Side-chain changes in a minibinder against an ECF sigma factor

The target is an RNA polymerase sigma-70 factor of the ECF subfamily, from Bacteroidota.

Target sequence: MDQDIDILIALCCKNDKKAQQALYNKYASTMFAVCMRYCHSRQDAQDAFQDGFIKVFQHIQSHKRSESIEGWIRRIMVNTCIDKHRKENWIVTDTVEHQYNAQTLNHVTKEDSPVTLPTNEKLIELIQQLPKQYRTVFNMYVLEEYTHQEIANQLQISVSTSKSNLYRARKWLQNAIADENILNNK

The starting design is a 65-residue minibinder: MTLEEMLNLSDEEMIRFQLSHIPPDNLEFMVDFIFGGIEDPEEMFRRRMAAIREARERRRRERRQ

Predicted starting complex, target first:
Amino acid sequence: MDQDIDILIALCCKNDKKAQQALYNKYASTMFAVCMRYCHSRQDAQDAFQDGFIKVFQHIQSHKRSESIEGWIRRIMVNTCIDKHRKENWIVTDTVEHQYNAQTLNHVTKEDSPVTLPTNEKLIELIQQLPKQYRTVFNMYVLEEYTHQEIANQLQISVSTSKSNLYRARKWLQNAIADENILNNK
Amino acid sequence: MTLEEMLNLSDEEMIRFQLSHIPPDNLEFMVDFIFGGIEDPEEMFRRRMAAIREARERRRRERRQ
């Protein structure tokens, strides 16, 4: 019940170690899944996951009751992953906006019509194959409930670039599924 | 599941693990976003954010009772 989680949060604010372990156990699997969506390797996801939970316990007094604790933890995990990759790929973000838009649009030529809906497992697999910057914007917008303004702030890109990358991610996925249906049917 | 166990999942197990940790509403939105024939993805997002806000308000009213 919601009262049990509120008690757990209050104890975490007092640095109660059993409460911290209980909160971690409650969300660990979900948050590792989140980190895996934004990291290149399982080692990077592990590092971000551990760093993220340290930040959770360091800042839990700042959590407001108007916000779900899961959503709040998830944002810390996503931000931790993004910060890790931004430091490694700072220059690429500025360069890719102009060049990718031209080349990626030329590659995506399929009709917008759906053919046969894939399994959910196939969708997850294809999302992992998205170009990194499209995948990051797609995951943040579609799965993590970020606004374009929040994405722009976090990735240090324009709102226009966030919208463009999302549109291209959508087209990329539509084309990838159409290509698989053609290969399977013919 | 421990962190060690999660790190050792096969690639197929990782896909299923990911899927099991996506809320059903988000999964439905993802499918509709990609394939739903909607010309305005921002309208879909606005509807979704409104539904989330309404559910949050409903939970607050229920707690006061």

All structures here are modelled, and every reported effect on binding comes from a computed assessment of the interface, with nothing measured at the bench.

The binder meets the target with four helices. From helix 1, L3, M6 and L7 gather around target F32. Helix 2 lies against the target's S29 to R42 and N120 to E125 stretches, and its D11 forms a salt bridge with target R42. Helix 3 sets F29, M30, F33, I34 and F35 on a largely hydrophobic surface that includes target L123, F138, V142 and L173. From helix 4, E42 pairs with target K163, F45 rests on target Y141, and R48 hydrogen-bonds to the backbone of target V142.

Each round makes one binder mutation in the reference, meaning the best design so far. The starting design is the first reference.

Round 1. M1E changes the binder's first residue, which only grazes target S29. The variant scores level with the reference, so methionine stays. The glutamate hydrogen-bonds to S29, while binder R48 loses its bond to the backbone of target V142. A bond made from a chain end, probably mobile and exposed to water, may be worth little.

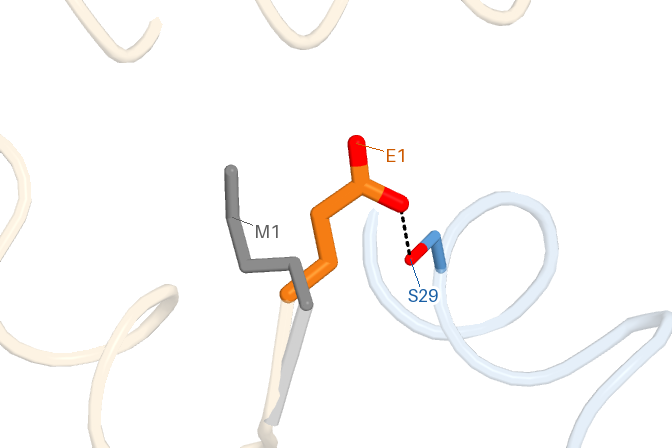
M1E beside target S29, with the old side chain in gray, the new one in orange and the target residue in blue. These views use one predicted model apiece and draw its polar contacts as dashes; only those that persist from model to model count as bonds in the text.

Round 2. Q18L replaces a helix 2 glutamine that lies against target A33 and I124 and hydrogen-bonds to target R37 and the A33 backbone. This design scores above the reference and takes its place. Leucine gives up the hydrogen bonds, keeps the packing and also reaches target M36 and Q128, while binder M30 picks up target L143. The site is largely nonpolar, so it probably suits leucine better than an amide that must shed water to enter.

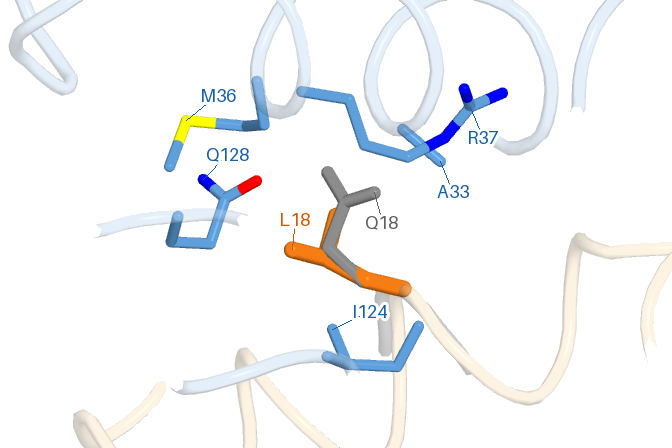
Q18L among target A33, M36, R37, I124 and Q128.

Round 3. I38A shortens a residue in the loop between helices 3 and 4 that has only marginal contact with target R170. The score hardly moves, and isoleucine is retained. Alanine makes no lasting contact with the target, but in this reference there seems to be little to lose.

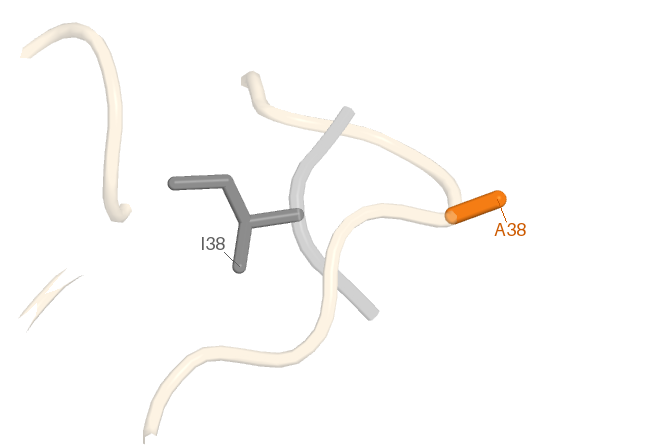
I38A, with the old binder laid onto the new pose and no target residue near enough to be drawn.

Round 4. M44F puts an aromatic ring on helix 4, where methionine brushes target Y141. The result is about even with the reference, which stands. Phenylalanine finds no steady partner on the target. Binder G36 and R56 gain hydrogen bonds to target R170 and the target E145 backbone respectively, a reminder that new contacts in a model need not improve it.

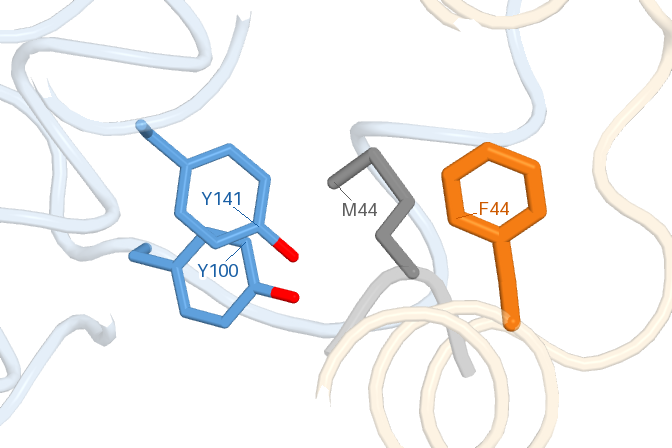
M44F with target Y100 and Y141.

Round 5. M49E places a negative charge on helix 4, at a methionine with no consistent target contact. The variant scores above the reference and is carried forward, now holding both L18 and E49. The glutamate lies against target Y141 and T147 and hydrogen-bonds to Y141 and the backbone of target H148. Elsewhere, binder N26 settles against target E145, binder I38 meets target Y167, and the binder G36 backbone bonds to target R170. The likely gain is that an idle position becomes a polar anchor for helix 4.

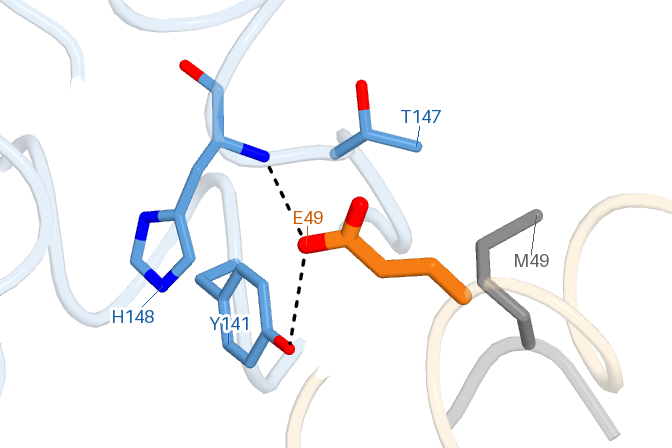
M49E with target Y141, T147 and H148.

Round 6. E49K reverses the charge of the residue that now bonds to target Y141 and the H148 backbone. Lysine scores below the reference and is dropped. It only skims target T147, and binder I38 and F45 both lose contact with target Y167, although binder H21 gains a bond to target T30. Lysine's charged amine cannot accept hydrogen bonds as a carboxylate does, which probably explains the decline.

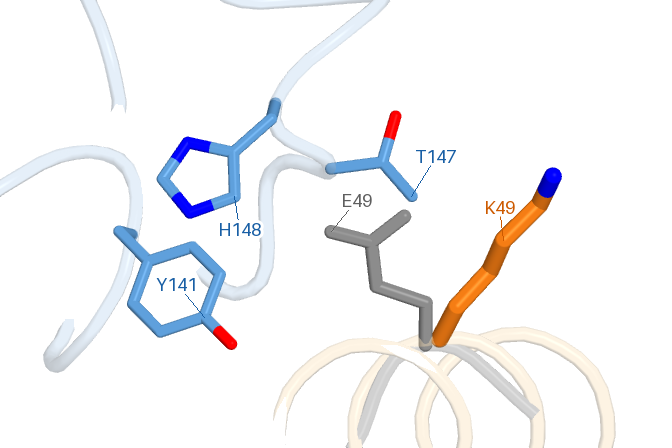
E49K with target Y141, T147 and H148.

Round 7. R48K keeps the positive charge of a helix 4 arginine that leans on target Y141 and bonds to the backbone of target Y141 and V142. The two designs score much alike, and arginine remains. Lysine preserves the packing without the hydrogen bonds. Binder F29 loses target Y141, binder I38 and F45 lose target Y167, and the binder S10 backbone gains a bond to target R42. The contacts do not explain why these losses cost so little.

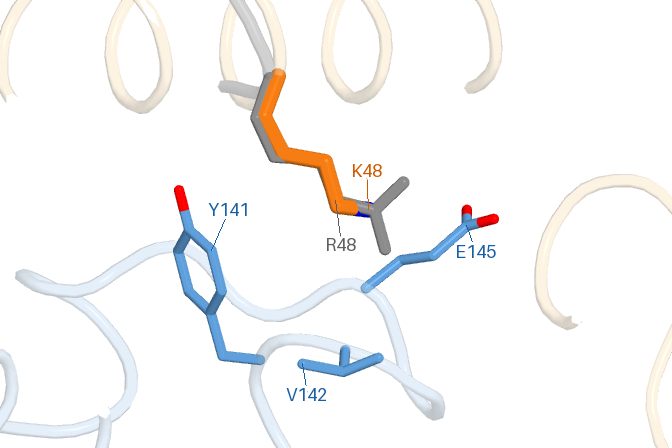
R48K with target Y141, V142 and E145.

Round 8. E49Y substitutes a large polar aromatic for the glutamate that engages target Y141, T147 and H148. The score falls below that of the reference, so E49 is kept. Tyrosine rests on T147 but reproduces none of the glutamate's hydrogen bonds. Binder I38 also trades its packing against target Y167 and R170 for a backbone bond to R170. Bulk and a hydroxyl apparently cannot stand in for the carboxylate.

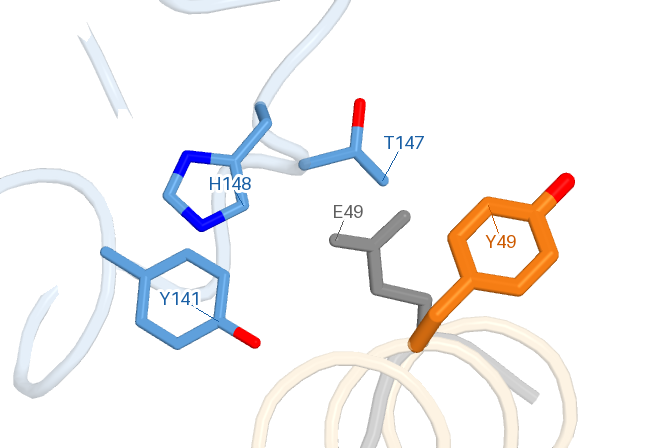
E49Y with target Y141, T147 and H148.

Round 9. E49D retains the acidic group that bonds to target Y141 and H148, on a side chain one carbon shorter. It scores below the reference and is set aside. Aspartate touches target T147 without forming those bonds, and binder I38 parts from target Y167. Taken with methionine, lysine and tyrosine, this suggests that the site needs both a carboxylate and the length to deliver it.

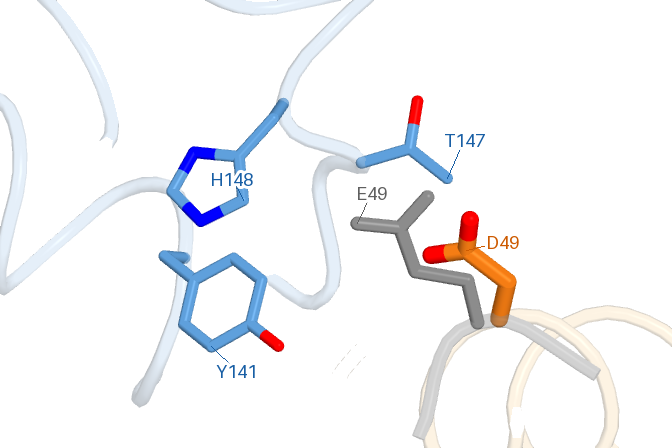
E49D with target Y141, T147 and H148.

Round 10. F17Y adds a hydroxyl to a helix 2 ring that sits against target S29, F32 and A33. The variant scores on a par with the reference and is not adopted. Tyrosine stays on F32 and A33 and hydrogen-bonds to the backbone of S29 and A33. Those bonds may only repay the cost of taking the hydroxyl out of water.

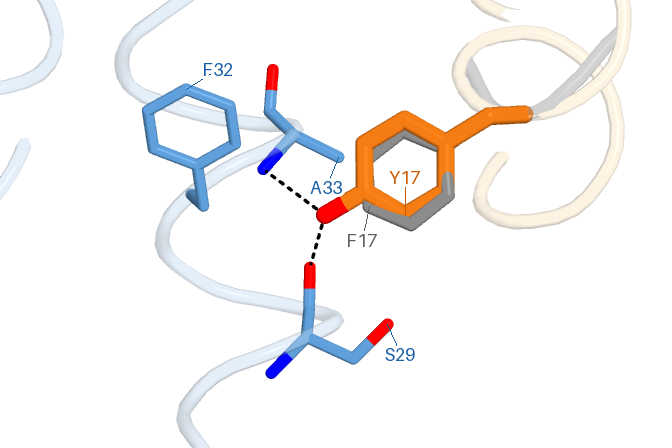
F17Y with target S29, F32 and A33.

Round 11. R60E flips a charge near the end of helix 4, where arginine makes glancing contact with target S66. No real change in score follows, and the reference holds. Glutamate is just as loosely associated with S66, which suggests that charge matters little at this edge of the interface.

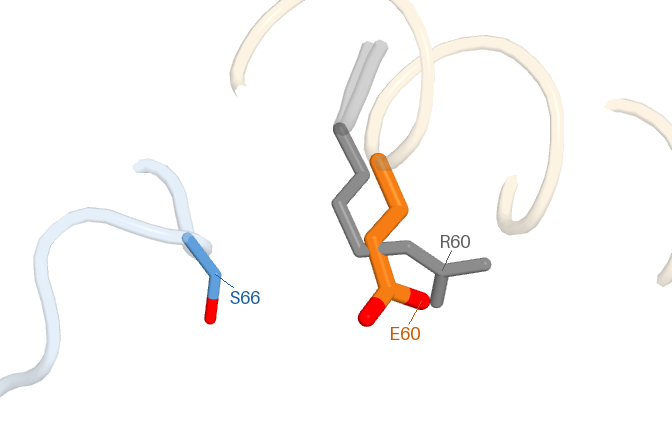
R60E beside target S66.

Round 12. R60Y exchanges the same arginine, just within reach of target S66, for an aromatic residue. This scores about the same as the reference, leaving R60 in place. The ring does settle against S66, but covering a small polar residue in a target loop probably buries little hydrophobic surface.

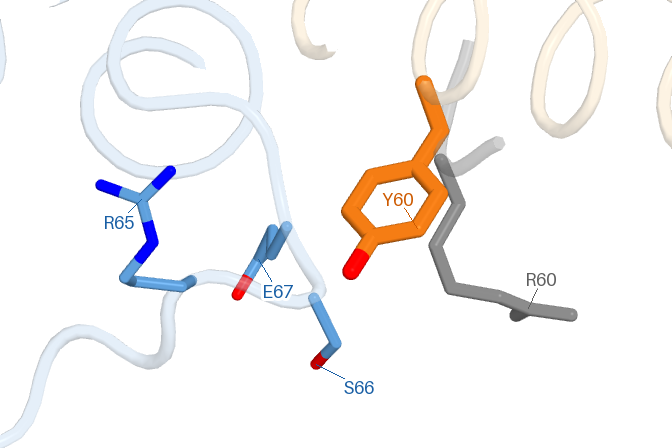
R60Y with target R65, S66 and E67.

Round 13. E42V puts a small branched hydrophobe in place of a helix 4 glutamate that hydrogen-bonds to target Y100 and forms a salt bridge with target K163. The mutation scores below the reference and is discarded. Valine holds no steady contact with the target. Since the other contacts are unchanged, the loss of these polar interactions is the likely cause.

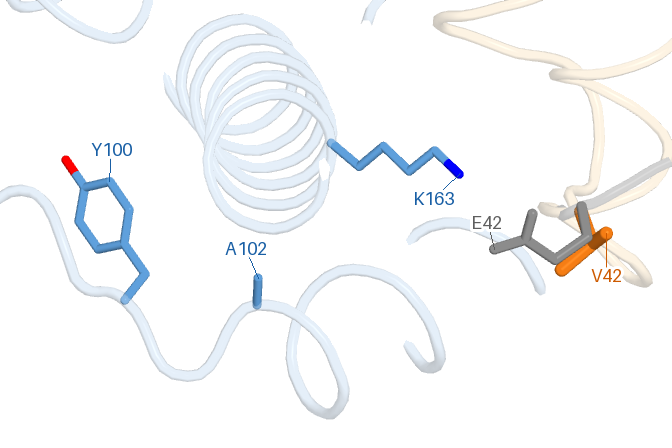
E42V with target Y100, A102 and K163.

Round 14. F29M swaps a helix 3 ring, lying on target Y141 and V142, for a flexible nonpolar chain. Methionine scores below the reference, so phenylalanine stays. The new side chain leaves both partners and merely brushes target E145. Nearby contacts reshuffle: binder F33 reaches target Y141, binder I34 replaces F35 against target L123, and binder G36 loses its bond to target R170. The ring's shape appears to matter here as well as its hydrophobicity.

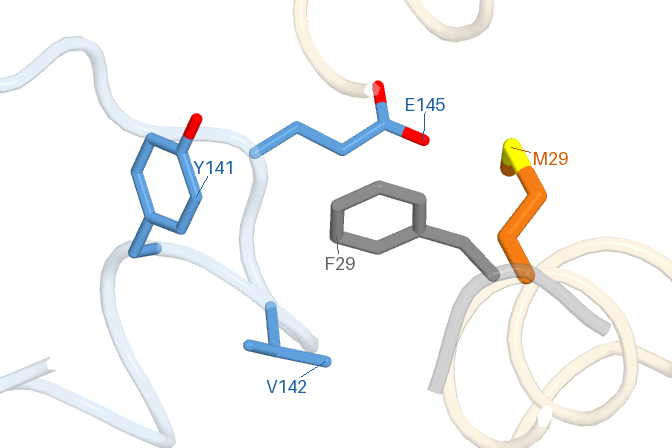
F29M with target Y141, V142 and E145.

Round 15. L19F enlarges a helix 2 residue that contacts target N120, E121 and I124. The outcome is roughly a tie, and the reference keeps leucine. Phenylalanine retains N120 and I124, while binder R16 takes up contact with E121. The site seems to have room for a ring without rewarding it.

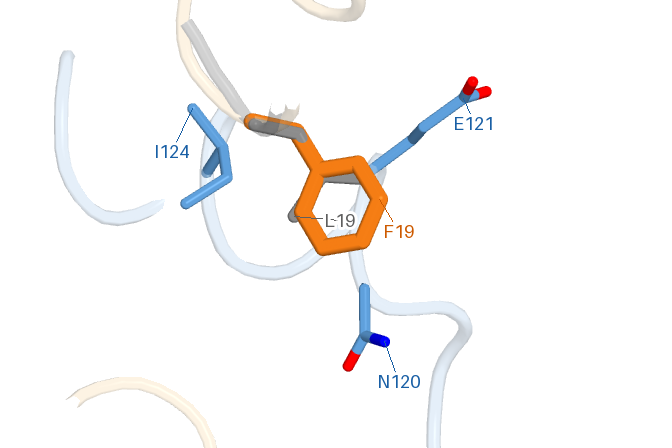
L19F with target N120, E121 and I124.

Round 16. F35V trims a helix 3 residue that spans target P114, L117, P118, L123 and I177. The variant scores close to the reference and is not carried forward. Valine keeps only L117 and P118, but binder I34 now reaches target L123 and binder M30 reaches target I124. These neighbours may make up for the smaller side chain.

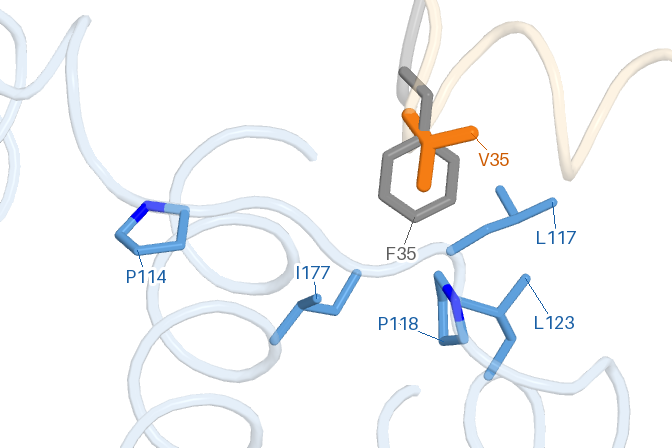
F35V with target P114, L117, P118, L123 and I177.

The highest-ranked design is the round 5 variant, which carries Q18L and M49E. It scores far above the starting design, and its interface is predicted with confidence.

Its sequence is: MTLEEMLNLSDEEMIRFLLSHIPPDNLEFMVDFIFGGIEDPEEMFRRREAAIREARERRRRERRQ

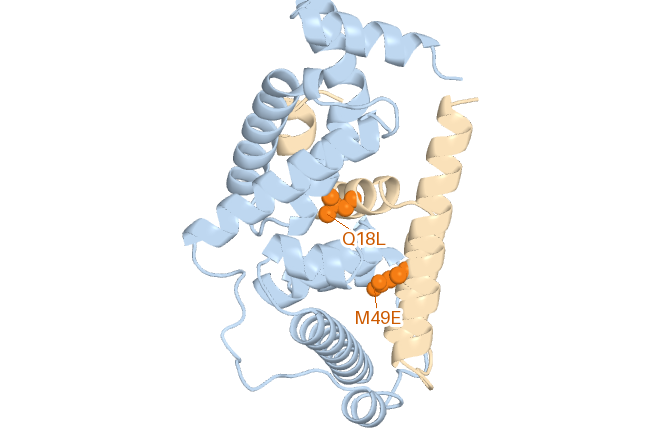
The whole final complex, with the target in pale blue, the binder in pale orange and the side chains changed by Q18L and M49E as orange spheres.

Against this target, the predictions favor broad hydrophobic packing supported by well-placed acidic side chains. At binder position 18 they prefer leucine to glutamine, facing target A33, M36 and I124. At position 29 they prefer phenylalanine to methionine, on target Y141 and V142. On helix 4 they favor glutamate at position 42, for target Y100 and K163, and at position 49, for target Y141 and the H148 backbone. The helix 1 cluster around target F32, the salt bridge from binder D11, and binder M30, F33 and I34 also form much of the modelled interface, though no mutation tests them.

The predictions argue against removing the acid at binder position 42, giving up the ring at 29, or replacing glutamate at 49, even with aspartate. They are largely indifferent to the substitutions tried at binder positions 1, 17, 19, 35, 38, 44, 48 and 60, where a contact gained or lost makes little difference to predicted binding.